The target is a DUF2442 domain-containing protein from unclassified Bacteroidota: MKNIKIEGFWNIIPKIKKISFHIKGKIQVDFEDGRSIIIPLLYFPSIKKLNTKERKKWYLFGNGFSFEDSNEVFHIEQILGNFQKYKHETK

The starting binder is an antibody Fv: VH: EVKLVESGGGLVQPGGSLRLSCATSGFTIGSYYMAWVRQPPGKALEWLAFIYTGSFGPTTDYSASVKGRFTISRDNSQSILYLQMNTLRAEDSATYYCARYSLKILGMDYWGQGTLVTVSA VL: QVLMTQTPLSLPVSLGDQASISCRSSQSLVNNQRFTQLEWYLQKPGQSPKLLIYKVSNRFSGVPDRFSGSGSGTDFTLKISRVEAEDLGVYYCFQVFYGPGTFGGGTKLEIK

Predicted starting complex, target first:
């Protein structure tokens, strides 16, 4: 979240280290600084629709991540809850 | 046939503003990631910005050199990509290219011809 | 930011020679142990850049097989087995695995 100070992220731009799906119905995002955030897949329909095999094929891109079977990059600001900054594109 | 054509370059004084346009055809602009890349005369390429697609609307990323001064955007209905450049500096003088980024291969597979921006005091 | 260092800055060759261009990244470009993400572009004199190689070693459509990319981790090489006149120009490596995207400084392939 550029120009917004949040306790624990002061002067640090968190970098995504790893994506996992160990908790049913949720996505876990691990950061390089050792913190993790666990988010319900309800908020990510395009991830929720991926099967188990497809979810393992994640990759980092820019300041976010994507999946080999997806045409969408999930930005770090979306993960940190800055949803007002981003509009959902329809096809 | 995929085609990208930049326009809107020109001479501008420091502190001024310009908006560059990239007219696209032969593909659905909203289905691809799009980039702006610049090249000062005689110098290396510099990536400036991406605009992505996504369920939460288009997200954007910027290089540190332009973040806060430049804004990438697009009009999917007109198939036009934009770069709004504010608070221009002499070091922003360059040829500006737009490019299409393909997630299928992970590369900028089509580029425009470029438009020249000169920032002169 | 990931620094991309290219060597040499200028590479004079005779037509028919093999050419080798190096790119080094300041950190690993191995993405989730699935692939390494590095691109190569050629900018011919007076032209826009064009994609040559994606994901280290995959030739883009229409790129001749005399071009080959290799490397892993942080060290990457673009080779041209037999340089032709149409290969002259400036070669750039590029990464966007880590934001922001960064180009190398370029390597000018020219006739000696």
């Amino acid at each position: 979240m550029k120009n917004i100070k949040i306790e624990g992220f002061w002067n640090i731009i968190p970098k995504i280290k790893k994506i996992s799906f160990h908790i049913k119905g949720k996505i876990q995002v691990d950061f390089e600084d050792g913190r993790s955030i666990i988010i319900p897949l309800l908020y990510f329909p395009s991830i929720k629709k991926l099967n188990t095999k497809e979810r393992k094929k994640w990759y980092l891109f820019g300041n976010g991540f994507s999946f080999e079977d997806s045409n969408e990059v999930f930005h770090i600001e979306q993960i940190l809850g800055n949803f007002q900054k981003y509009k959902h594109e329809t096809k | 046939e995929v085609k990208l054509v930049e326009s809107g370059g020109g001479l501008v004084q420091p502190g001024g503003s310009l908006r560059l346009s990239c007219a696209t055809s032969g593909f659905t602009i909203g289905s691809y990631y799009m980039a702006w890349v610049r090249q000062p005369p005689g110098k290396a390429l510099e990536w400036l910005a991406f605009i992505y697609t996504g369920s939460f609307g288009p997200t954007t990323d910027y290089s540190a050199s332009v973040k806060g001064r430049f804004t990438i955007s697009r009009d999917n209905s007109q198939s036009i990509l934009y770069l709004q450049m504010n608070t221009l500096r002499a070091e922003d003088s360059a040829t500006y290219y737009c490019a299409r980024y393909s997630l299928k291969i992970l590369g900028m597979d089509y580029w425009g011809q470029g438009t020249l921006v000169t920032v002169s005091a | 930011q990931v620094l991309m260092t290219q060597t040499p800055l200028s590479l004079p060759v005779s037509l028919g020679d093999q050419a080798s261009i190096s790119c080094r990244s300041s950190q690993s470009l191995v993405n989730n142990q699935r692939f390494t993400q590095l691109e190569w572009y050629l900018q011919k004199p007076g032209q826009s850049p064009k994609l040559l190689i994606y994901k280290v070693s995959n030739r883009f459509s229409g790129v001749p097989d005399r071009f080959s990319g290799s490397g892993s981790g942080t060290d990457f090489t673009l080779k041209i087995s037999r340089v032709e006149a149409e290969d002259l120009g400036v070669y750039y490596c590029f990464q966007v695995f880590y934001g922001p995207g960064t180009f190398g400084g370029g390597t000018k392939l020219e006739i000696k």

The site centres on a strand bearing target Trp58, Tyr59, Leu60 and Phe61, with loops at Gly62 and Asn71 to His75. Binder residues are marked HC (heavy chain) or LC (light chain) and numbered sequentially along each chain; unmarked residues are the target's. Every structure and outcome here is computed, with no experiment to confirm it.

Does LC p.Asn31Leu, in CDR-L1, damage binding?

Result: It doesn't; predicted binding improves. LC Asn31 touches Tyr59 and hydrogen-bonds to the Leu60 backbone. Leucine instead lies against Lys17, Trp58 and Leu60, while LC Gln37 takes up a bond to that backbone. A nonpolar side chain seems to suit this patch, and the design becomes the running best.

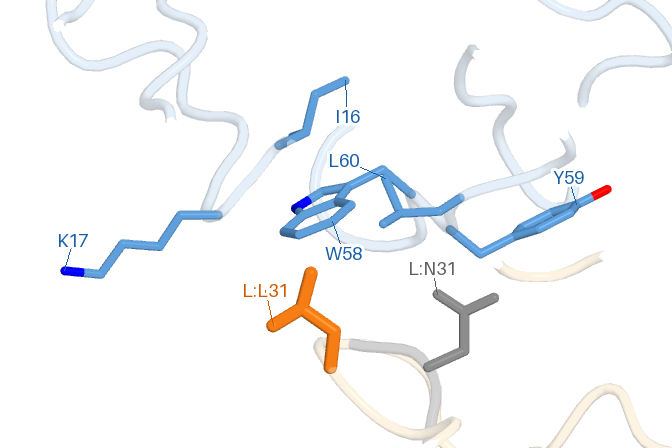
LC p.Asn31Leu beside Lys17, Trp58 and Leu60, with the old side chain gray, the new orange and the target blue. These views use one predicted model apiece and draw its polar contacts as dashes; the text follows the consensus of the predictions, so the two can differ.

Does HC p.Tyr52His/p.Gly54Ser, in CDR-H2, leave binding better or worse than the running best?

Result: Far worse, by prediction. HC Tyr52 rests on Phe61 and Val73, whereas histidine only grazes Val73, and HC Ser54 finds no steady partner. Lost aromatic packing may contribute, but the two substitutions cannot be separated here.

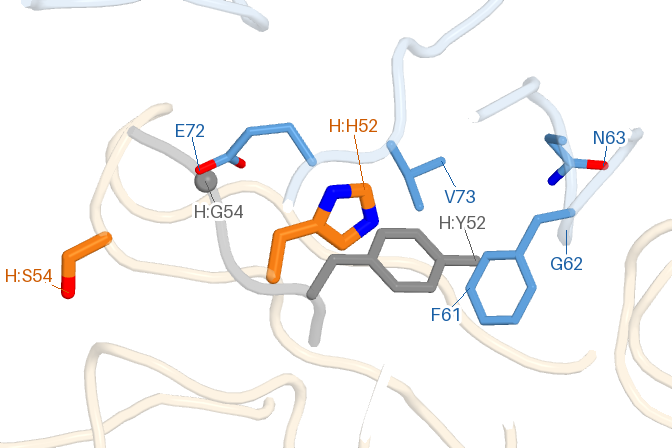
HC p.Tyr52His/p.Gly54Ser near Phe61, Glu72 and Val73.

True or false: with HC p.Tyr33Leu/p.Gly54Ser, the antibody no longer binds as well?

Result: False; it is predicted to bind better, and both substitutions carry forward. In CDR-H1, leucine keeps tyrosine's Phe61 contact but gives up Val73, including a backbone hydrogen bond, and HC Leu103 now reaches Val73. The serine, like glycine, merely brushes Glu72. These contacts don't clearly explain the gain.

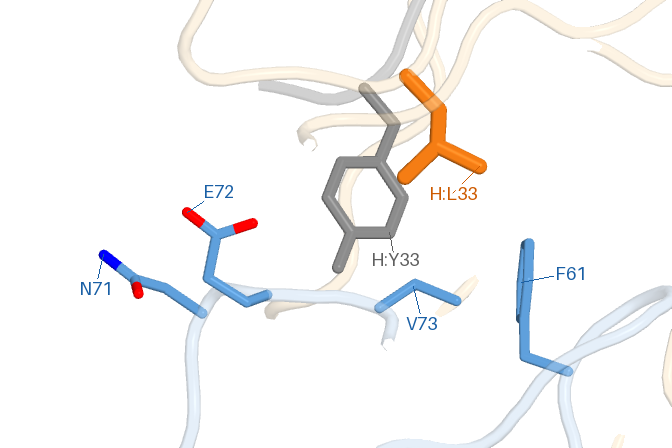
HC p.Tyr33Leu beside Phe61 and Val73.

Is binding harmed by LC p.Asn32Tyr/p.Gln33Leu, in CDR-L1?

Result: It is; modelled binding suffers greatly. LC Asn32 hydrogen-bonds to the backbones of Lys56 and Trp58, while tyrosine only leans on Lys17 and Trp58. The leucine keeps Tyr59 and adds Trp58. Extra packing apparently cannot repay the lost bonds.

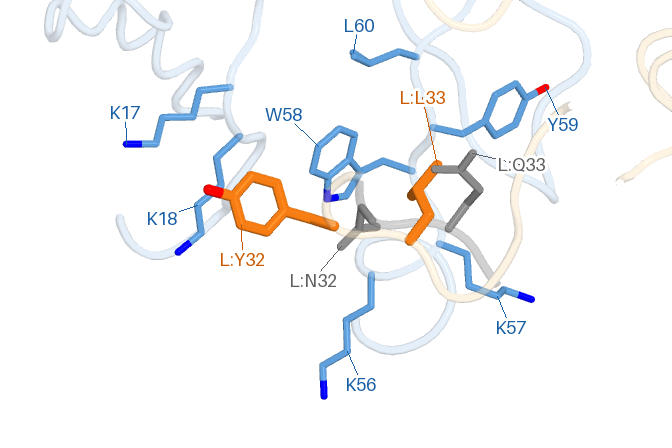
LC p.Asn32Tyr/p.Gln33Leu with Lys17, Lys56, Trp58 and Tyr59.

Better or worse: where does HC p.Leu103Phe/LC p.Tyr98Lys, in the two CDR3 loops, leave binding?

Result: Much worse in the prediction. Phenylalanine adds Tyr59 and Ser66 to most of leucine's contacts, but HC Leu106 loses Phe61. Lysine finds no lasting contact where tyrosine meets Lys15 and Leu60, perhaps because Lys15 repels it. Either substitution could be responsible.

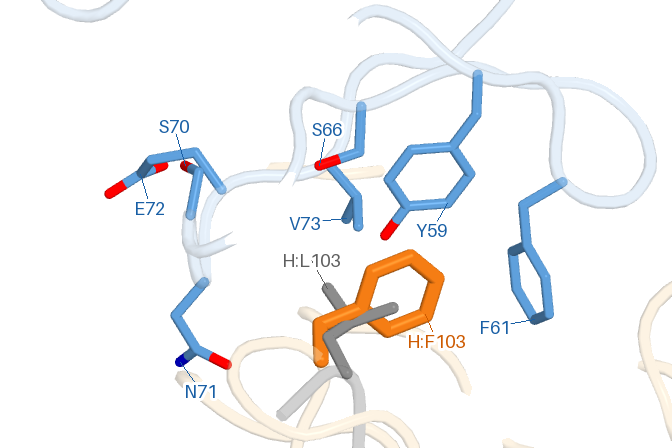
HC p.Leu103Phe among Tyr59, Phe61, Ser66 and Val73.

True or false: LC p.Phe97Val, in CDR-L3, weakens binding?

Result: True; the design is expected to bind less well. Phenylalanine covers Leu60 and makes a backbone hydrogen bond with Gly62, whereas valine only skims them. The shorter side chain probably lacks the reach.

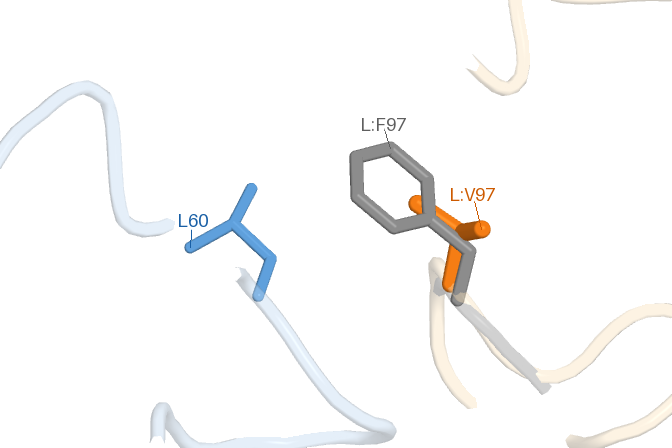
LC p.Phe97Val beside Leu60.

Does HC p.Ser55Thr/LC p.Gly99Leu damage binding?

Result: It does; computed binding falls. In CDR-H2, threonine turns a faint Glu72 contact into a hydrogen bond. In CDR-L3, leucine touches Gly62 and Asn63 but loses glycine's backbone bond to Gly62. That close approach may need glycine, though neither substitution is tested alone.

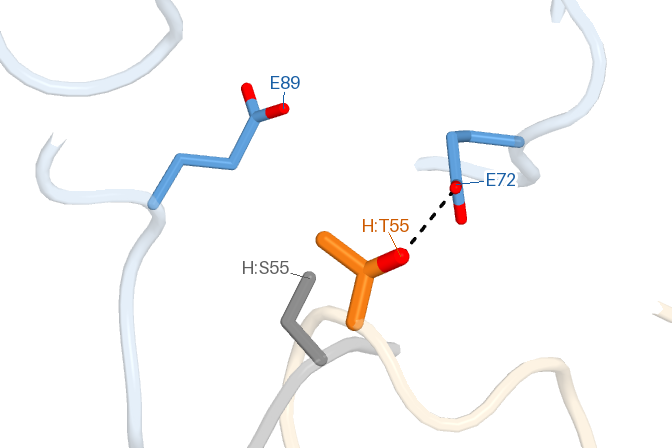
HC p.Ser55Thr with Glu72 and Glu89.

Is binding better or worse with HC p.Tyr101Leu/LC p.Phe97Tyr?

Result: Far worse, as modelled. In CDR-H3, leucine still meets Phe61, but nearby HC Leu103 loses it. LC Tyr97 keeps Leu60 without the backbone bond to Gly62. Either thinner cover over Phe61 or the missing bond might account for the drop.

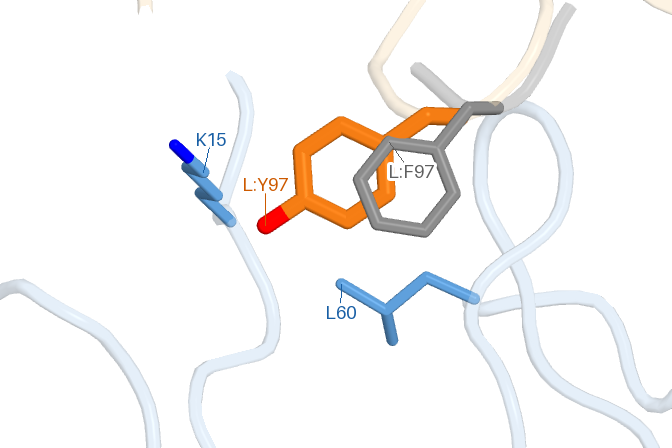
LC p.Phe97Tyr near Lys15 and Leu60.

True or false: HC p.Tyr52His/p.Phe56Leu falls short of the running best?

Result: False; predicted binding improves, and both substitutions are kept. Histidine retains only Val73, releasing Phe61 and His75, while leucine exchanges phenylalanine's Lys87 contact for Phe44 and Gln78. Between them, HC Thr53, HC Ser54 and HC Ser55 gain hydrogen bonds to Val73, Gln78 and Glu72, respectively. The smaller pair may let CDR-H2 settle closer.

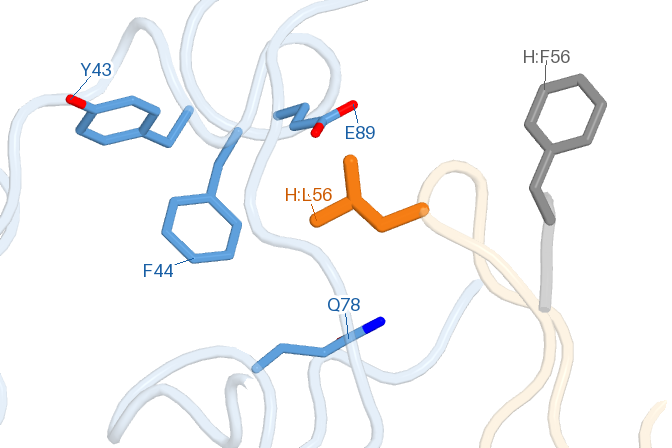
HC p.Phe56Leu near Phe44 and Gln78, with the old binder overlaid on the new pose.

Does LC p.Gln33Asp/p.Phe97Val hurt binding?

Result: It does, severely, in the prediction. Aspartate loses glutamine's contact with Tyr59, and valine keeps the Gly62 backbone bond but leaves Leu60. Uncovering two neighbouring residues of the central strand is the likely cost.

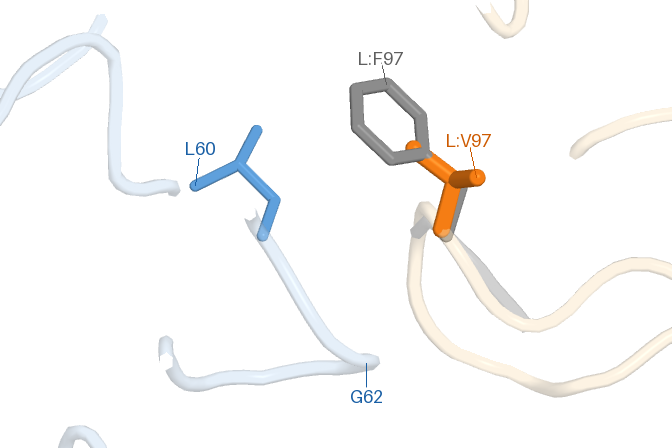
LC p.Phe97Val with Leu60 and Gly62.

With HC p.His52Tyr/p.Thr53Val, is the antibody a stronger or a weaker binder than the running best?

Result: Neither; computed binding looks about equal, and the running best stands. Tyrosine regains Phe61 and His75. Valine, shaped much like threonine, preserves the Glu72 contact and the Val73 bond, which runs between backbones and needs no hydroxyl.

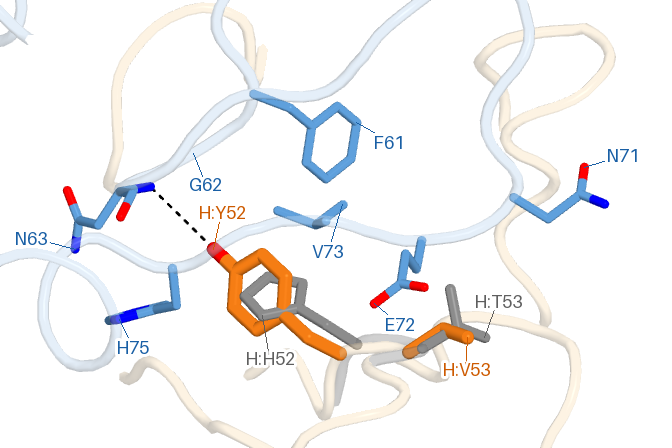
HC p.His52Tyr/p.Thr53Val beside Phe61, Glu72, Val73 and His75.

True or false: with HC p.His52Tyr/LC p.Phe35Leu, binding no longer matches the running best?

Result: True; it is predicted to be weaker. Tyrosine again reaches Phe61 and His75, and the CDR-L1 leucine keeps phenylalanine's partners, Tyr59 and Glu68. However, CDR-H2 loses hydrogen bonds to Glu72, Val73 and Gln78. Since the previous design tolerates this tyrosine, the lost LC ring may matter too.

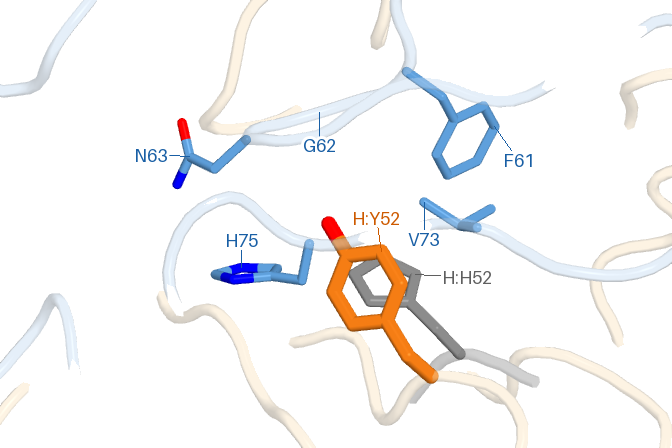
HC p.His52Tyr near Phe61, Val73 and His75.

Does the reversion LC p.Leu31Asn damage binding?

Result: It does; modelled binding suffers. Asparagine recovers Tyr59 and the Leu60 backbone bond but surrenders Lys17 and Trp58, and LC Asn32 loses its bond to Lys56. Single substitutions in both directions now favor leucine.

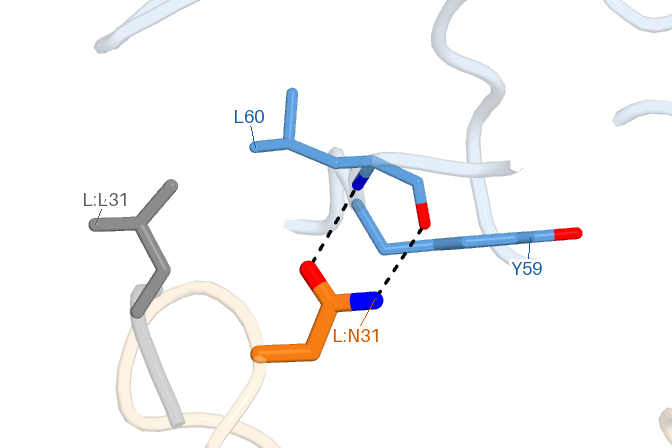
LC p.Leu31Asn beside Tyr59 and Leu60, with the old binder overlaid on the new pose.

Does HC p.Leu33Met/LC p.Tyr98Arg fare better or worse than the running best?

Result: Far worse, by prediction. Methionine keeps Phe61 but drops Val73. Arginine leaves Lys15 and Leu60 for a salt bridge with Glu32 and a hydrogen bond to the Ile16 backbone. New polar contacts seem a poor trade for the packing this pair loses.

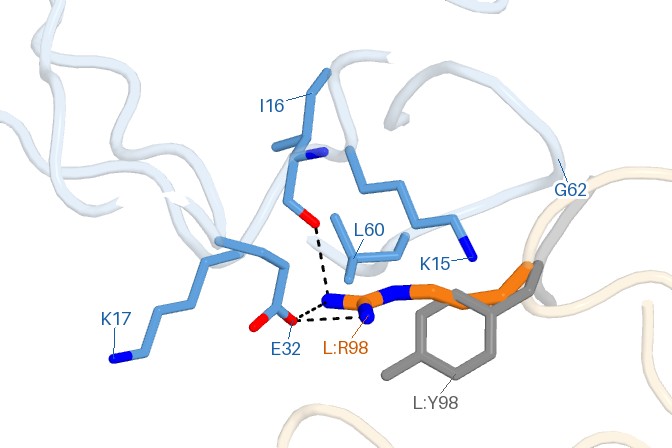
LC p.Tyr98Arg among Lys15, Ile16, Glu32 and Leu60.

True or false: HC p.Phe50Tyr/p.Thr59Asp, in CDR-H2, loosens binding?

Result: True; it is expected to be much weaker. Tyrosine stays on Phe61, while aspartate keeps His75 but loses Gln78. Both substitutions add polarity, which may be costly to bury, but the contacts don't single out either.

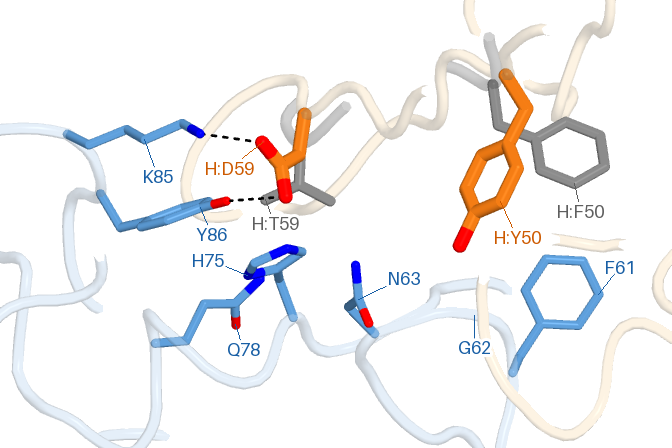
HC p.Phe50Tyr/p.Thr59Asp with Phe61, His75 and Gln78.

Does LC p.Phe97Val alone harm the present running best?

Result: It does; predicted binding drops sharply. The Gly62 backbone bond survives, but the Leu60 contact goes, as do hydrogen bonds from CDR-H2. Every design with this valine loses its hold on Leu60 here, suggesting that the ring matters.

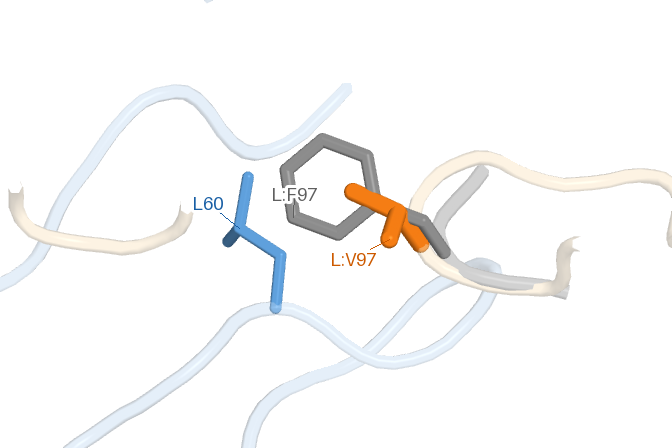
LC p.Phe97Val next to Leu60.

The best design overall combines HC p.Tyr33Leu/p.Tyr52His/p.Gly54Ser/p.Phe56Leu with LC p.Asn31Leu. It has a confidently modelled interface and is predicted to bind far better than the start.

Its sequence is: VH: EVKLVESGGGLVQPGGSLRLSCATSGFTIGSYLMAWVRQPPGKALEWLAFIHTSSLGPTTDYSASVKGRFTISRDNSQSILYLQMNTLRAEDSATYYCARYSLKILGMDYWGQGTLVTVSA VL: QVLMTQTPLSLPVSLGDQASISCRSSQSLVLNQRFTQLEWYLQKPGQSPKLLIYKVSNRFSGVPDRFSGSGSGTDFTLKISRVEAEDLGVYYCFQVFYGPGTFGGGTKLEIK

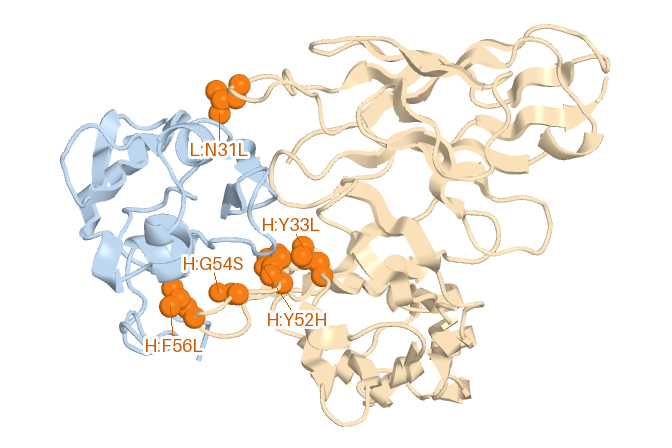
The final complex, with the target pale blue, the binder pale orange and the substituted side chains as orange spheres.

So what does this target want? The predictions favor nonpolar cover along its central strand. HC Leu33, HC Phe50, HC Tyr101, HC Leu103 and HC Leu106 surround Phe61, LC Leu31 lies against Trp58, and the rings of LC Phe97 and LC Tyr98 meet Leu60. They also favor hydrogen bonds to the target's backbone from LC Asn32 and LC Gly99, and the pairing of HC His52 with HC Leu56, which comes with bonds to Glu72, Val73 and Gln78.

The clearest things to avoid are valine at LC 97 and asparagine at LC 31. Less certainly, because the evidence comes from pairs, the predictions disfavor positive charge at LC 98, bulk at LC 32 or LC 99, and aspartate at LC 33 or HC 59.